Interviewer: The site's only histidine sits in a loop, among strands and a helix rich in hydrophobic side chains. The target is a peptidase S24/S26A/S26B/S26C domain-containing protein from Eubacteriales.

Its sequence: MNNKEIQLEDVIQIIKEKLNSGGTVTFTPHGTSMYPMLRNGEDVVVLKKPEGRLKYLDVALYRRSNGDFVLHRVVGFDKDGKYIFCGDNQFHKERGITDENIIGVVTAFYRKGKHYTDNSLSYRFYKSAWEYIKAPMRMLYSVHRMNKSIKIIKKR

The starting minibinder, 63 residues long: SKEAEMAKELFEKRVEELKDEKEKELARKRFQRDIELFEKYFGEPPNAEQLLIFMFAVLYGKV

The two are predicted to dock like this:
Amino acid sequence: MNNKEIQLEDVIQIIKEKLNSGGTVTFTPHGTSMYPMLRNGEDVVVLKKPEGRLKYLDVALYRRSNGDFVLHRVVGFDKDGKYIFCGDNQFHKERGITDENIIGVVTAFYRKGKHYTDNSLSYRFYKSAWEYIKAPMRMLYSVHRMNKSIKIIKKR
Amino acid sequence: SKEAEMAKELFEKRVEELKDEKEKELARKRFQRDIELFEKYFGEPPNAEQLLIFMFAVLYGKV
């Protein structure tokens, strides 16, 4: 009886088993956090199981401790080796993500009729150029947040 | 296939459990769009497993 009722965790297990067997998982992200790489509900991503540690600028599907599923870019690493993620359309960095949180890594995507991989020159250029702009902006964002916190404390 | 139709029926069952009619309509549009994009890029209809993945992505986040 319960075996016929497909639950959220059953689909997650299907995804994990498919990836663990060397297969791929494809879906269309709905949301804007990875714009301009991915448009809301318009583009298709292809996931594979990571081969070891994720690399700088990889895009991965991971599960937060609160159960949320997130598709964002690796923008750094903590001193403990934990991942730092940020969406291409966001500035706030998410820290504390480990290999156990990672479900899959994007190895290809389809956008506006074209197929992209890490071997695609346009995508390689996009990653470098976008991060060149975004990394300084994230640094300024972090400094501004820290300065606001200090001002609040000193104001007392 | 029969399994694919069962997956579509499951999706509709889960959609009807949503409380807001606008949310139901959005979920149906997203699911149908996901099918169309898959067929566009892969040249074949999604199988049952793929439809379950779409259902998950639409209803429960970015899978």

How are changes to the binder judged?

Designer: Structures and binding outcomes alike are computed, with nothing measured at the bench. Each trial builds on the best design so far and is compared with it, and only improvements carry forward.

Interviewer: Give a verdict on Y41F/F56L: tighter, looser or the same?

Designer: Far looser, by prediction. On binder helix 2, F41 lacks tyrosine's hydroxyl and loses the hydrogen bond to the backbone of target G113. On helix 3, the smaller L56 keeps target L8, V11 and F69 but no longer reaches I12 or I15. Either loss could matter.

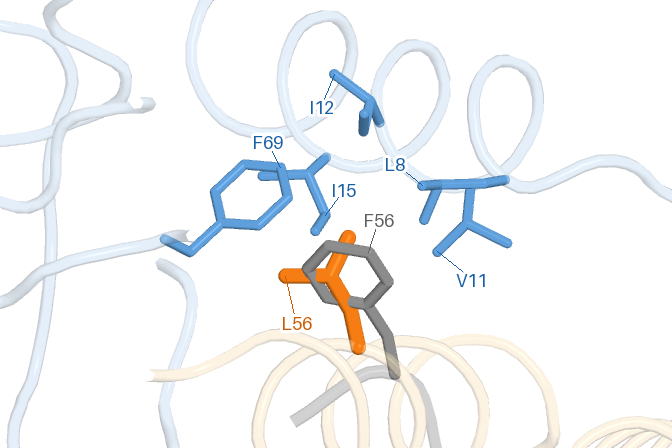
F56L, with the old side chain gray, the new one orange, and target L8, V11, I12, I15 and F69 blue. Dashes in these pictures mark polar contacts in a single prediction; the description keeps to bonds found in a majority of the models.

Interviewer: Is A4V/Y60L predicted to bind more strongly than the best design so far?

Designer: Yes, so both changes stay. Position 4, on helix 1, has no lasting target contact either way. L60, on helix 3, keeps target L8 and adds F69. Leucine may fit that greasy surface better, though its effect isn't isolated.

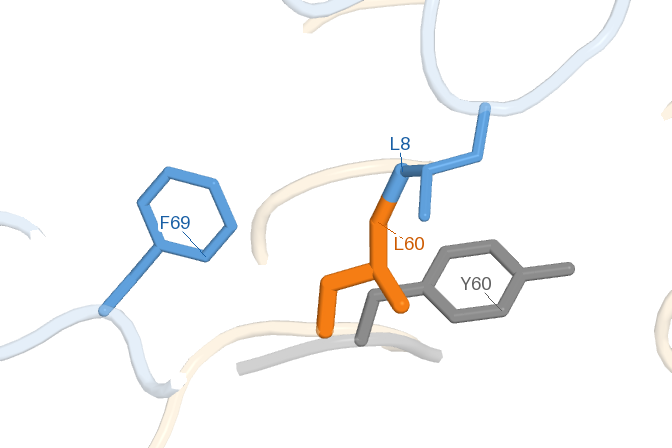
Y60L beside target L8 and F69.

Interviewer: Does L52F leave predicted binding intact?

Designer: No, it impairs it. This helix 3 residue still meets target V11 and trades M1 for I6. The ring may be too bulky here, but the contacts alone don't explain the loss.

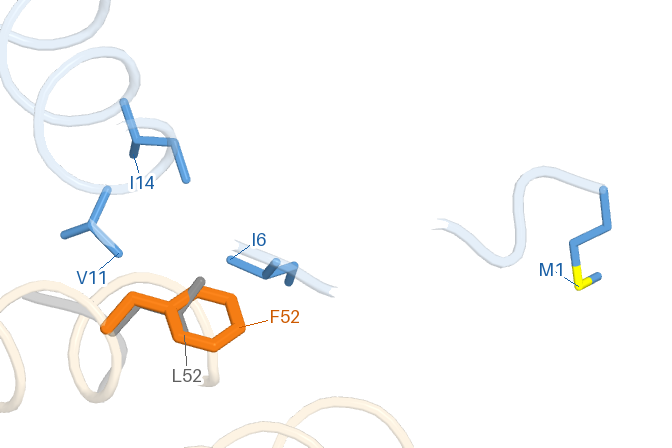
L52F with target M1, I6, V11 and I14.

Interviewer: What would you expect from L10P/G61A?

Designer: Expect roughly unchanged binding. Proline usually strains a helix, yet in helix 1 it rests against target I6 as leucine does. In the binder's tail, alanine only grazes target F69, like glycine.

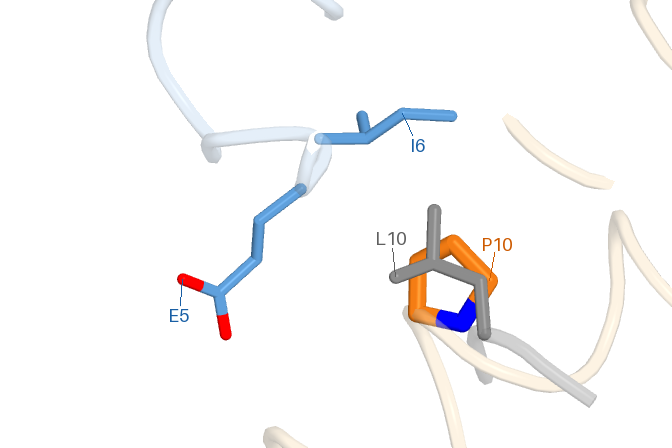
L10P near target E5 and I6.

Interviewer: Does R14K strengthen binding?

Designer: No, predicted binding stays about the same. This helix 1 position swaps a hydrogen bond to the backbone of target I6 for a salt bridge with E5, plausibly an even trade.

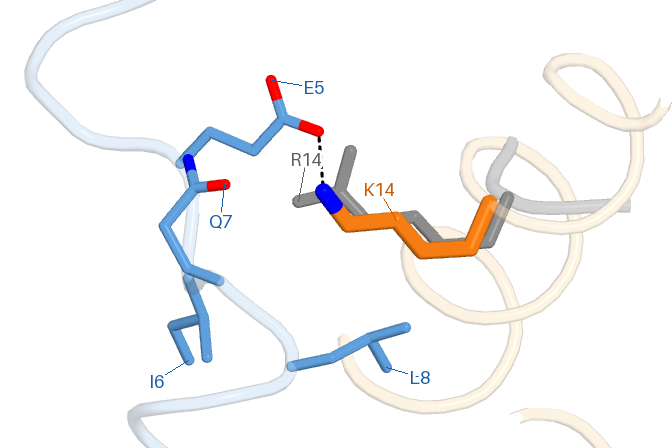
R14K with target E5, I6, Q7 and L8.

Interviewer: Is F56D expected to enhance or reduce affinity?

Designer: It is expected to reduce it greatly. Binder F56 lies against target I12, I15 and F69, whereas the aspartate variant cannot be placed reliably on the target. Burying a charge among those hydrophobic residues is probably too costly.

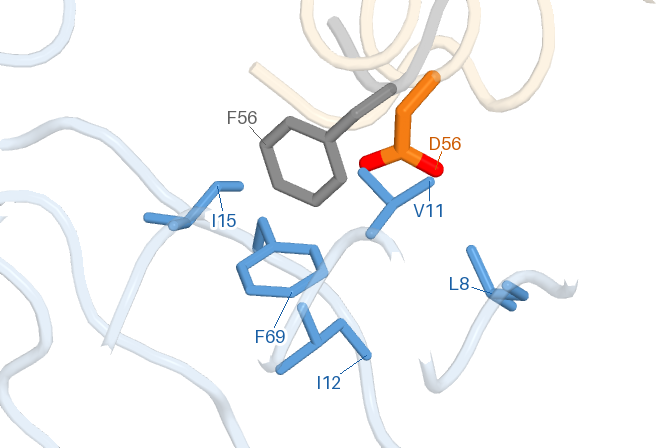
F56D with target L8, V11, I12, I15 and F69.

Interviewer: Tighter, looser or the same with F54L/V58K?

Designer: The same, as computed. On helix 3, glancing contacts become closer ones, L54 with target F27 and K58 with target H30. Binder F56 meanwhile loses its packing against target I12, I15 and F69, so gains and losses may cancel.

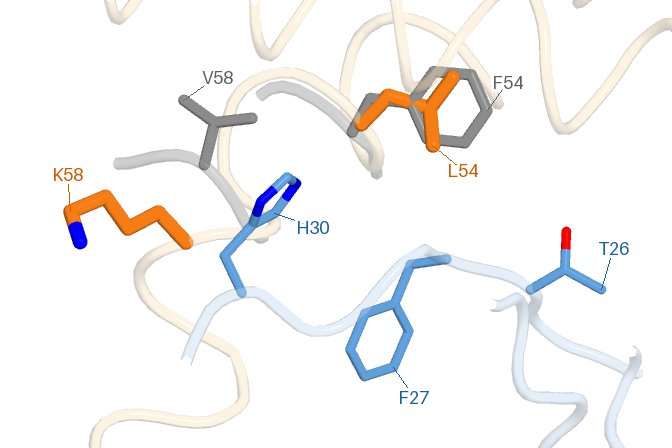
F54L/V58K beside target T26, F27 and H30.

Interviewer: Is F38Q/K62L a stronger binder than the best design so far?

Designer: No, it is predicted to be equivalent. Position 38, on helix 2, only brushes target T26 either way. In the tail, L62 gives up target D68 and a backbone hydrogen bond with F69 to lie against F27, P29 and F69. Binder V63 picks up a backbone bond to F69, perhaps compensating.

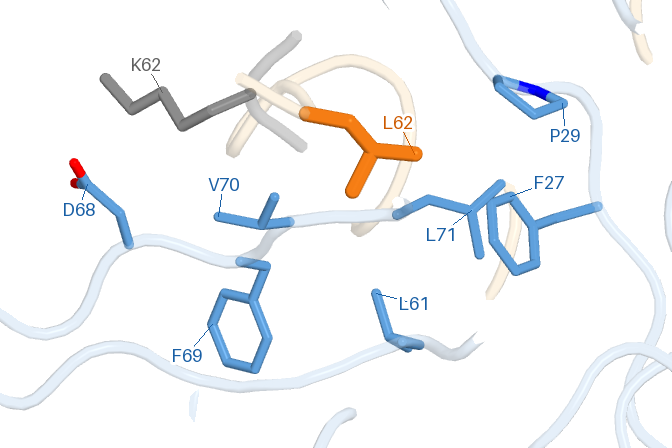
K62L with target residues including F27, P29, D68 and F69.

Interviewer: Does D34N leave predicted binding intact?

Designer: Yes, and improves it, so it stays. On helix 2, aspartate hydrogen-bonds to target H30, while asparagine bonds to the backbone of T28 and nestles against that residue. Its amide can donate a hydrogen bond, which may explain the switch. Binder R30 now bonds to target H30, and binder R33 to the backbone of target G41.

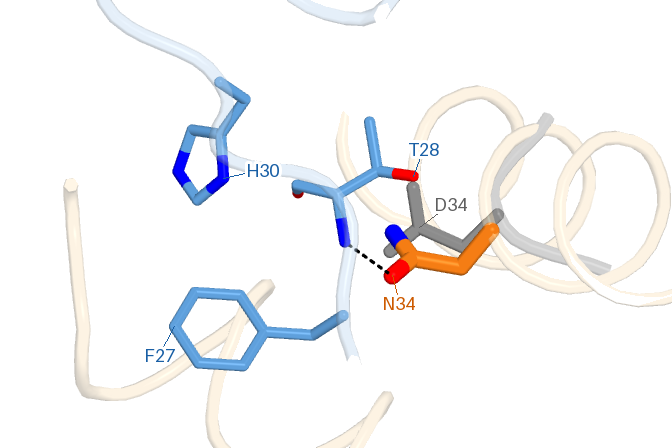
D34N with target F27, T28 and H30.

Interviewer: What should we expect from R30K?

Designer: Little change in predicted binding. Lysine on helix 2 still leans on target H30 but lacks arginine's hydrogen bond, suggesting that bond is dispensable.

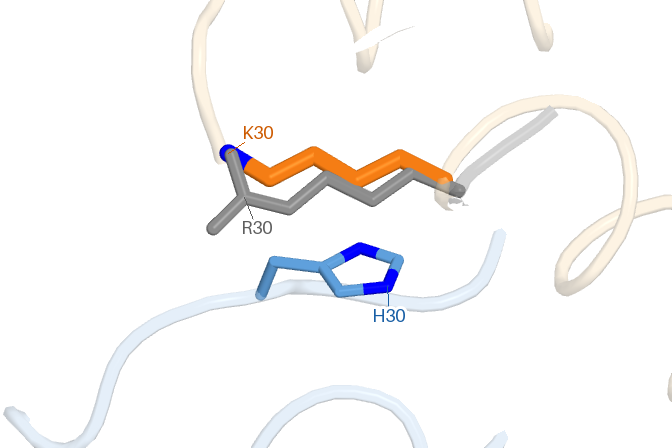
R30K beside target H30.

Interviewer: Does R14K/L52Q strengthen binding?

Designer: No, modelled binding holds about level. K14 keeps the backbone bond to target I6 but loses E5 and L8. Binder L52 by now only skims target V11 and I14, which may be why polar glutamine is tolerated.

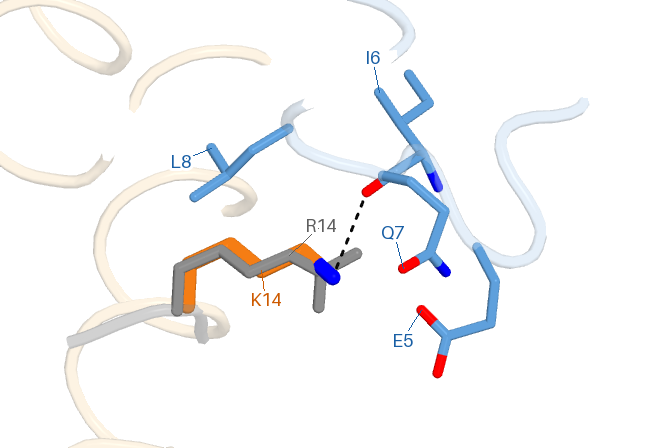
R14K near target E5, I6, Q7 and L8.

Interviewer: Should F56Y/K62E raise or lower affinity?

Designer: It is expected to lower it. Y56 keeps target I12, I15 and F69, adds L8 and V11, and loses L61. E62 loses lysine's faint contacts, and binder K13 and R14 lose their salt bridges to target E5. A hydroxyl in a greasy patch could be responsible, as could the charge reversal.

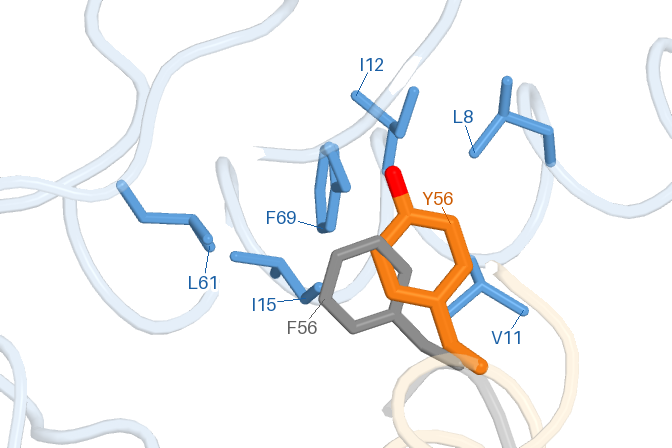
F56Y among target L8, V11, I12, I15, L61 and F69.

Interviewer: Your verdict on F38H?

Designer: About the same predicted binding. Both rings make only marginal contact with target T26, so there seems little to gain or lose.

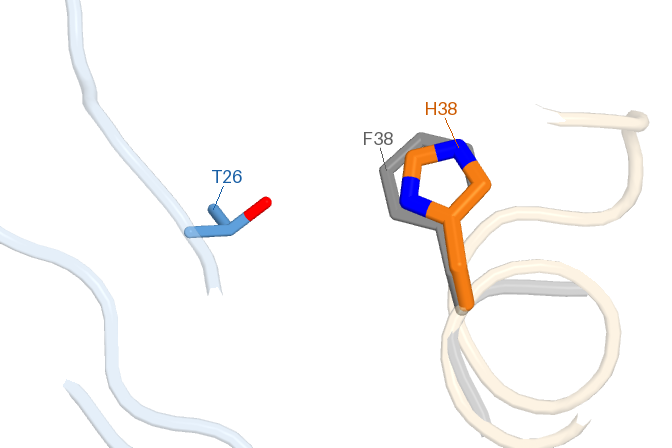
F38H near target T26.

Interviewer: With N34 in place, is R14K alone stronger than the best design so far?

Designer: No, it is computed to be equivalent. Lysine keeps the salt bridge to target E5, dropping the I6 hydrogen bond and the L8 contact. A flexible positive side chain appears sufficient.

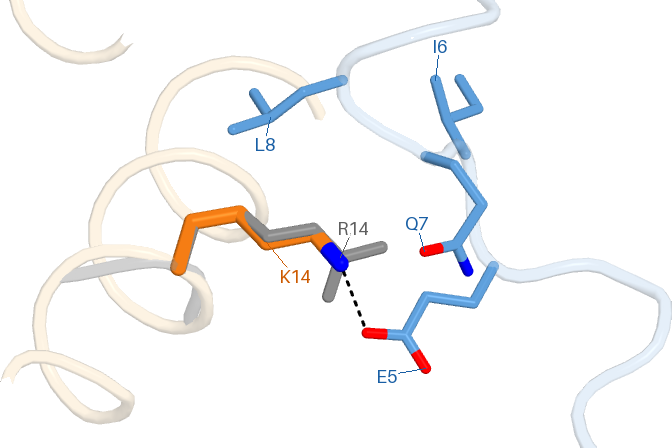
R14K alongside target E5, I6, Q7 and L8.

Interviewer: Does K2E leave binding intact?

Designer: Yes, essentially untouched in the prediction. Neither residue, at the start of helix 1, stays in contact with the target, which probably makes the reversed charge harmless.

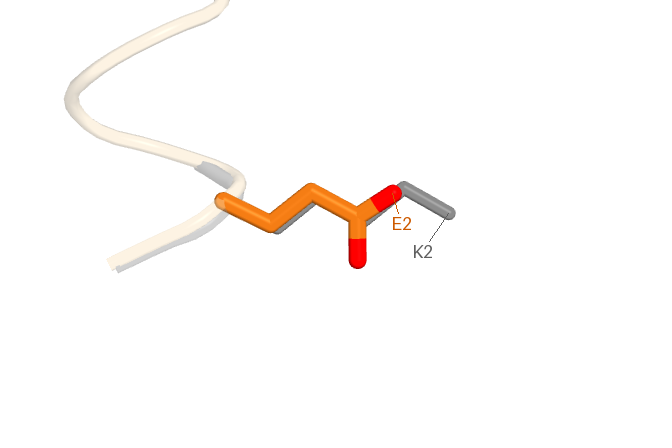
K2E, with no target residue close enough to draw.

Interviewer: What would you expect from G61V?

Designer: Expect stronger binding, and the change stays. Glycine merely grazes target H30 and F69, while valine settles against target L61. Binder K62 gains a backbone hydrogen bond with target L71, and binder V63 meets target G31. Valine may both fill space and steady the tail against the strand.

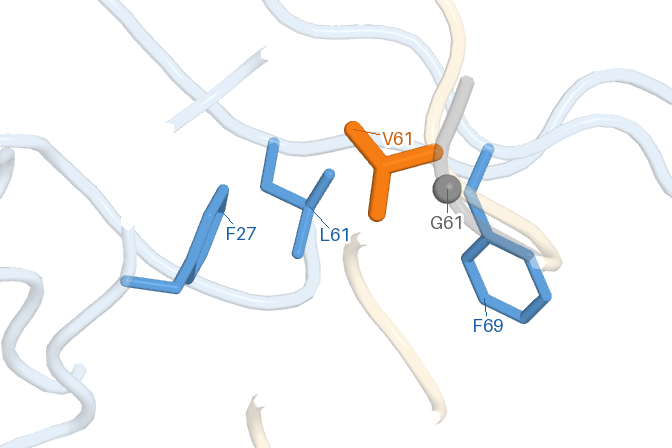
G61V with target F27, L61 and F69.

Interviewer: Does I53F strengthen binding?

Designer: No, the prediction hardly moves. On helix 3, the ring keeps target V25 and exchanges F27 for I15 and K18. There seems to be room for either hydrophobic shape.

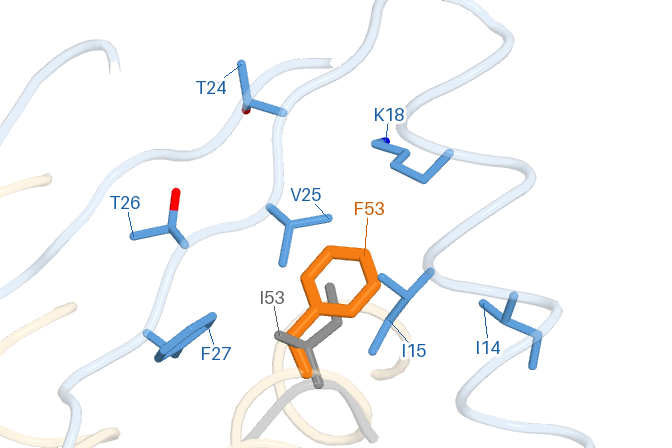
I53F with target residues including I15, K18, V25 and F27.

Interviewer: Is Y41V expected to enhance or reduce affinity?

Designer: Neither is expected. Valine keeps target Y110 but loses V44 and G113, hydrogen bond included. That hints that F56L drives the loss in Y41F/F56L, although the surrounding design now differs.

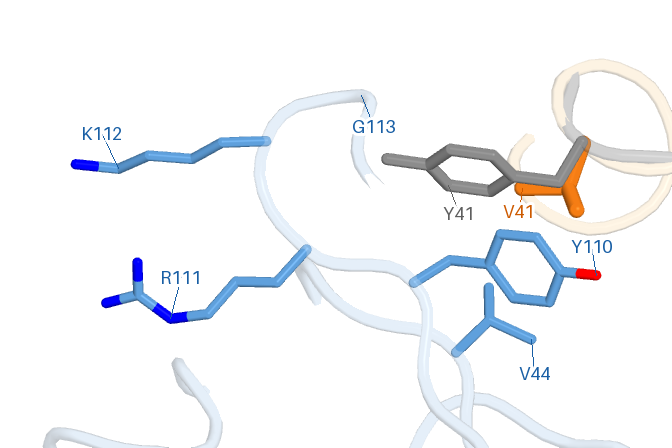
Y41V with target V44, Y110, R111, K112 and G113.

Interviewer: And F54Q/V61F: tighter, looser or the same?

Designer: Looser, by prediction. Q54 keeps target F27 and adds hydrogen bonds to the T26 and T28 backbones. F61 spreads from target L61 onto P29, F69, V70 and L71. However, binder K62 loses its backbone bond to target L71, and binder R33 its bond to target G41. The ring may displace the tail, or burying glutamine may cost more than its bonds repay.

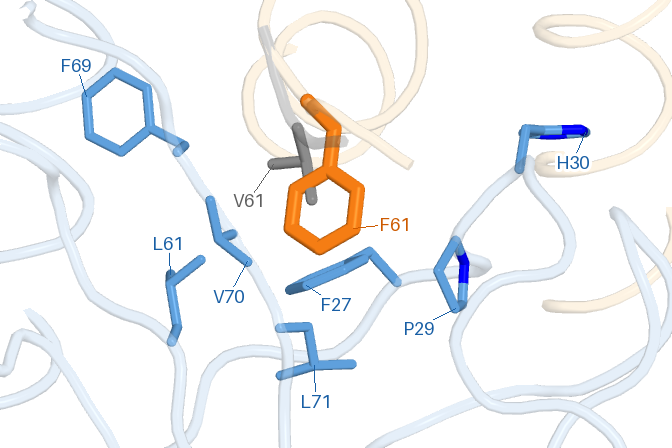
V61F with target residues including P29, L61, F69, V70 and L71.

Interviewer: Which design comes out best overall?

Designer: The one carrying A4V/D34N/Y60L/G61V. It is predicted to bind far better than the start, with a confidently modelled interface.

Its sequence: SKEVEMAKELFEKRVEELKDEKEKELARKRFQRNIELFEKYFGEPPNAEQLLIFMFAVLLVKV

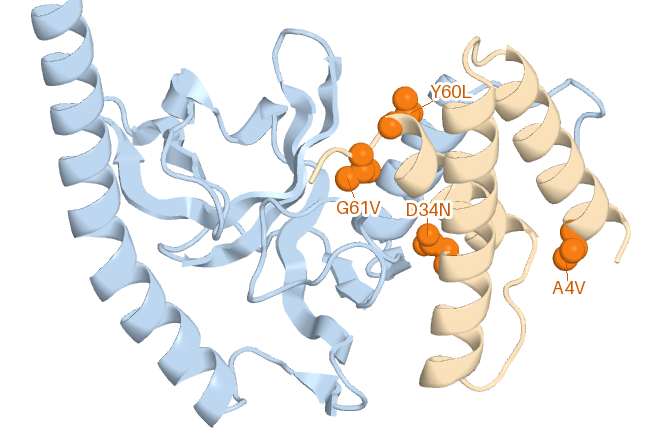
The final complex, with the target pale blue, the binder pale orange, and side chains that differ from the start as orange spheres.

Interviewer: So what does this target want from a binder?

Designer: The predictions favor a hydrophobic face on helix 3 and the tail, with phenylalanine at 56, valine at 61 and probably leucine at 60 covering target I12, I15, L61 and F69. They also favor hydrogen bonds to the target's backbone, from asparagine at 34 to T28 and from the tail's own backbone to F69 and L71.

Other binder positions are more forgiving: 14 and 30 take arginine or lysine, 41 tyrosine or valine, and 53 isoleucine or phenylalanine. The predictions argue against aspartate at 56 and phenylalanine at 52. Leucine or tyrosine at 56, glutamine at 54, phenylalanine at 61 and glutamate at 62 are suspect too, though each appears only alongside another change.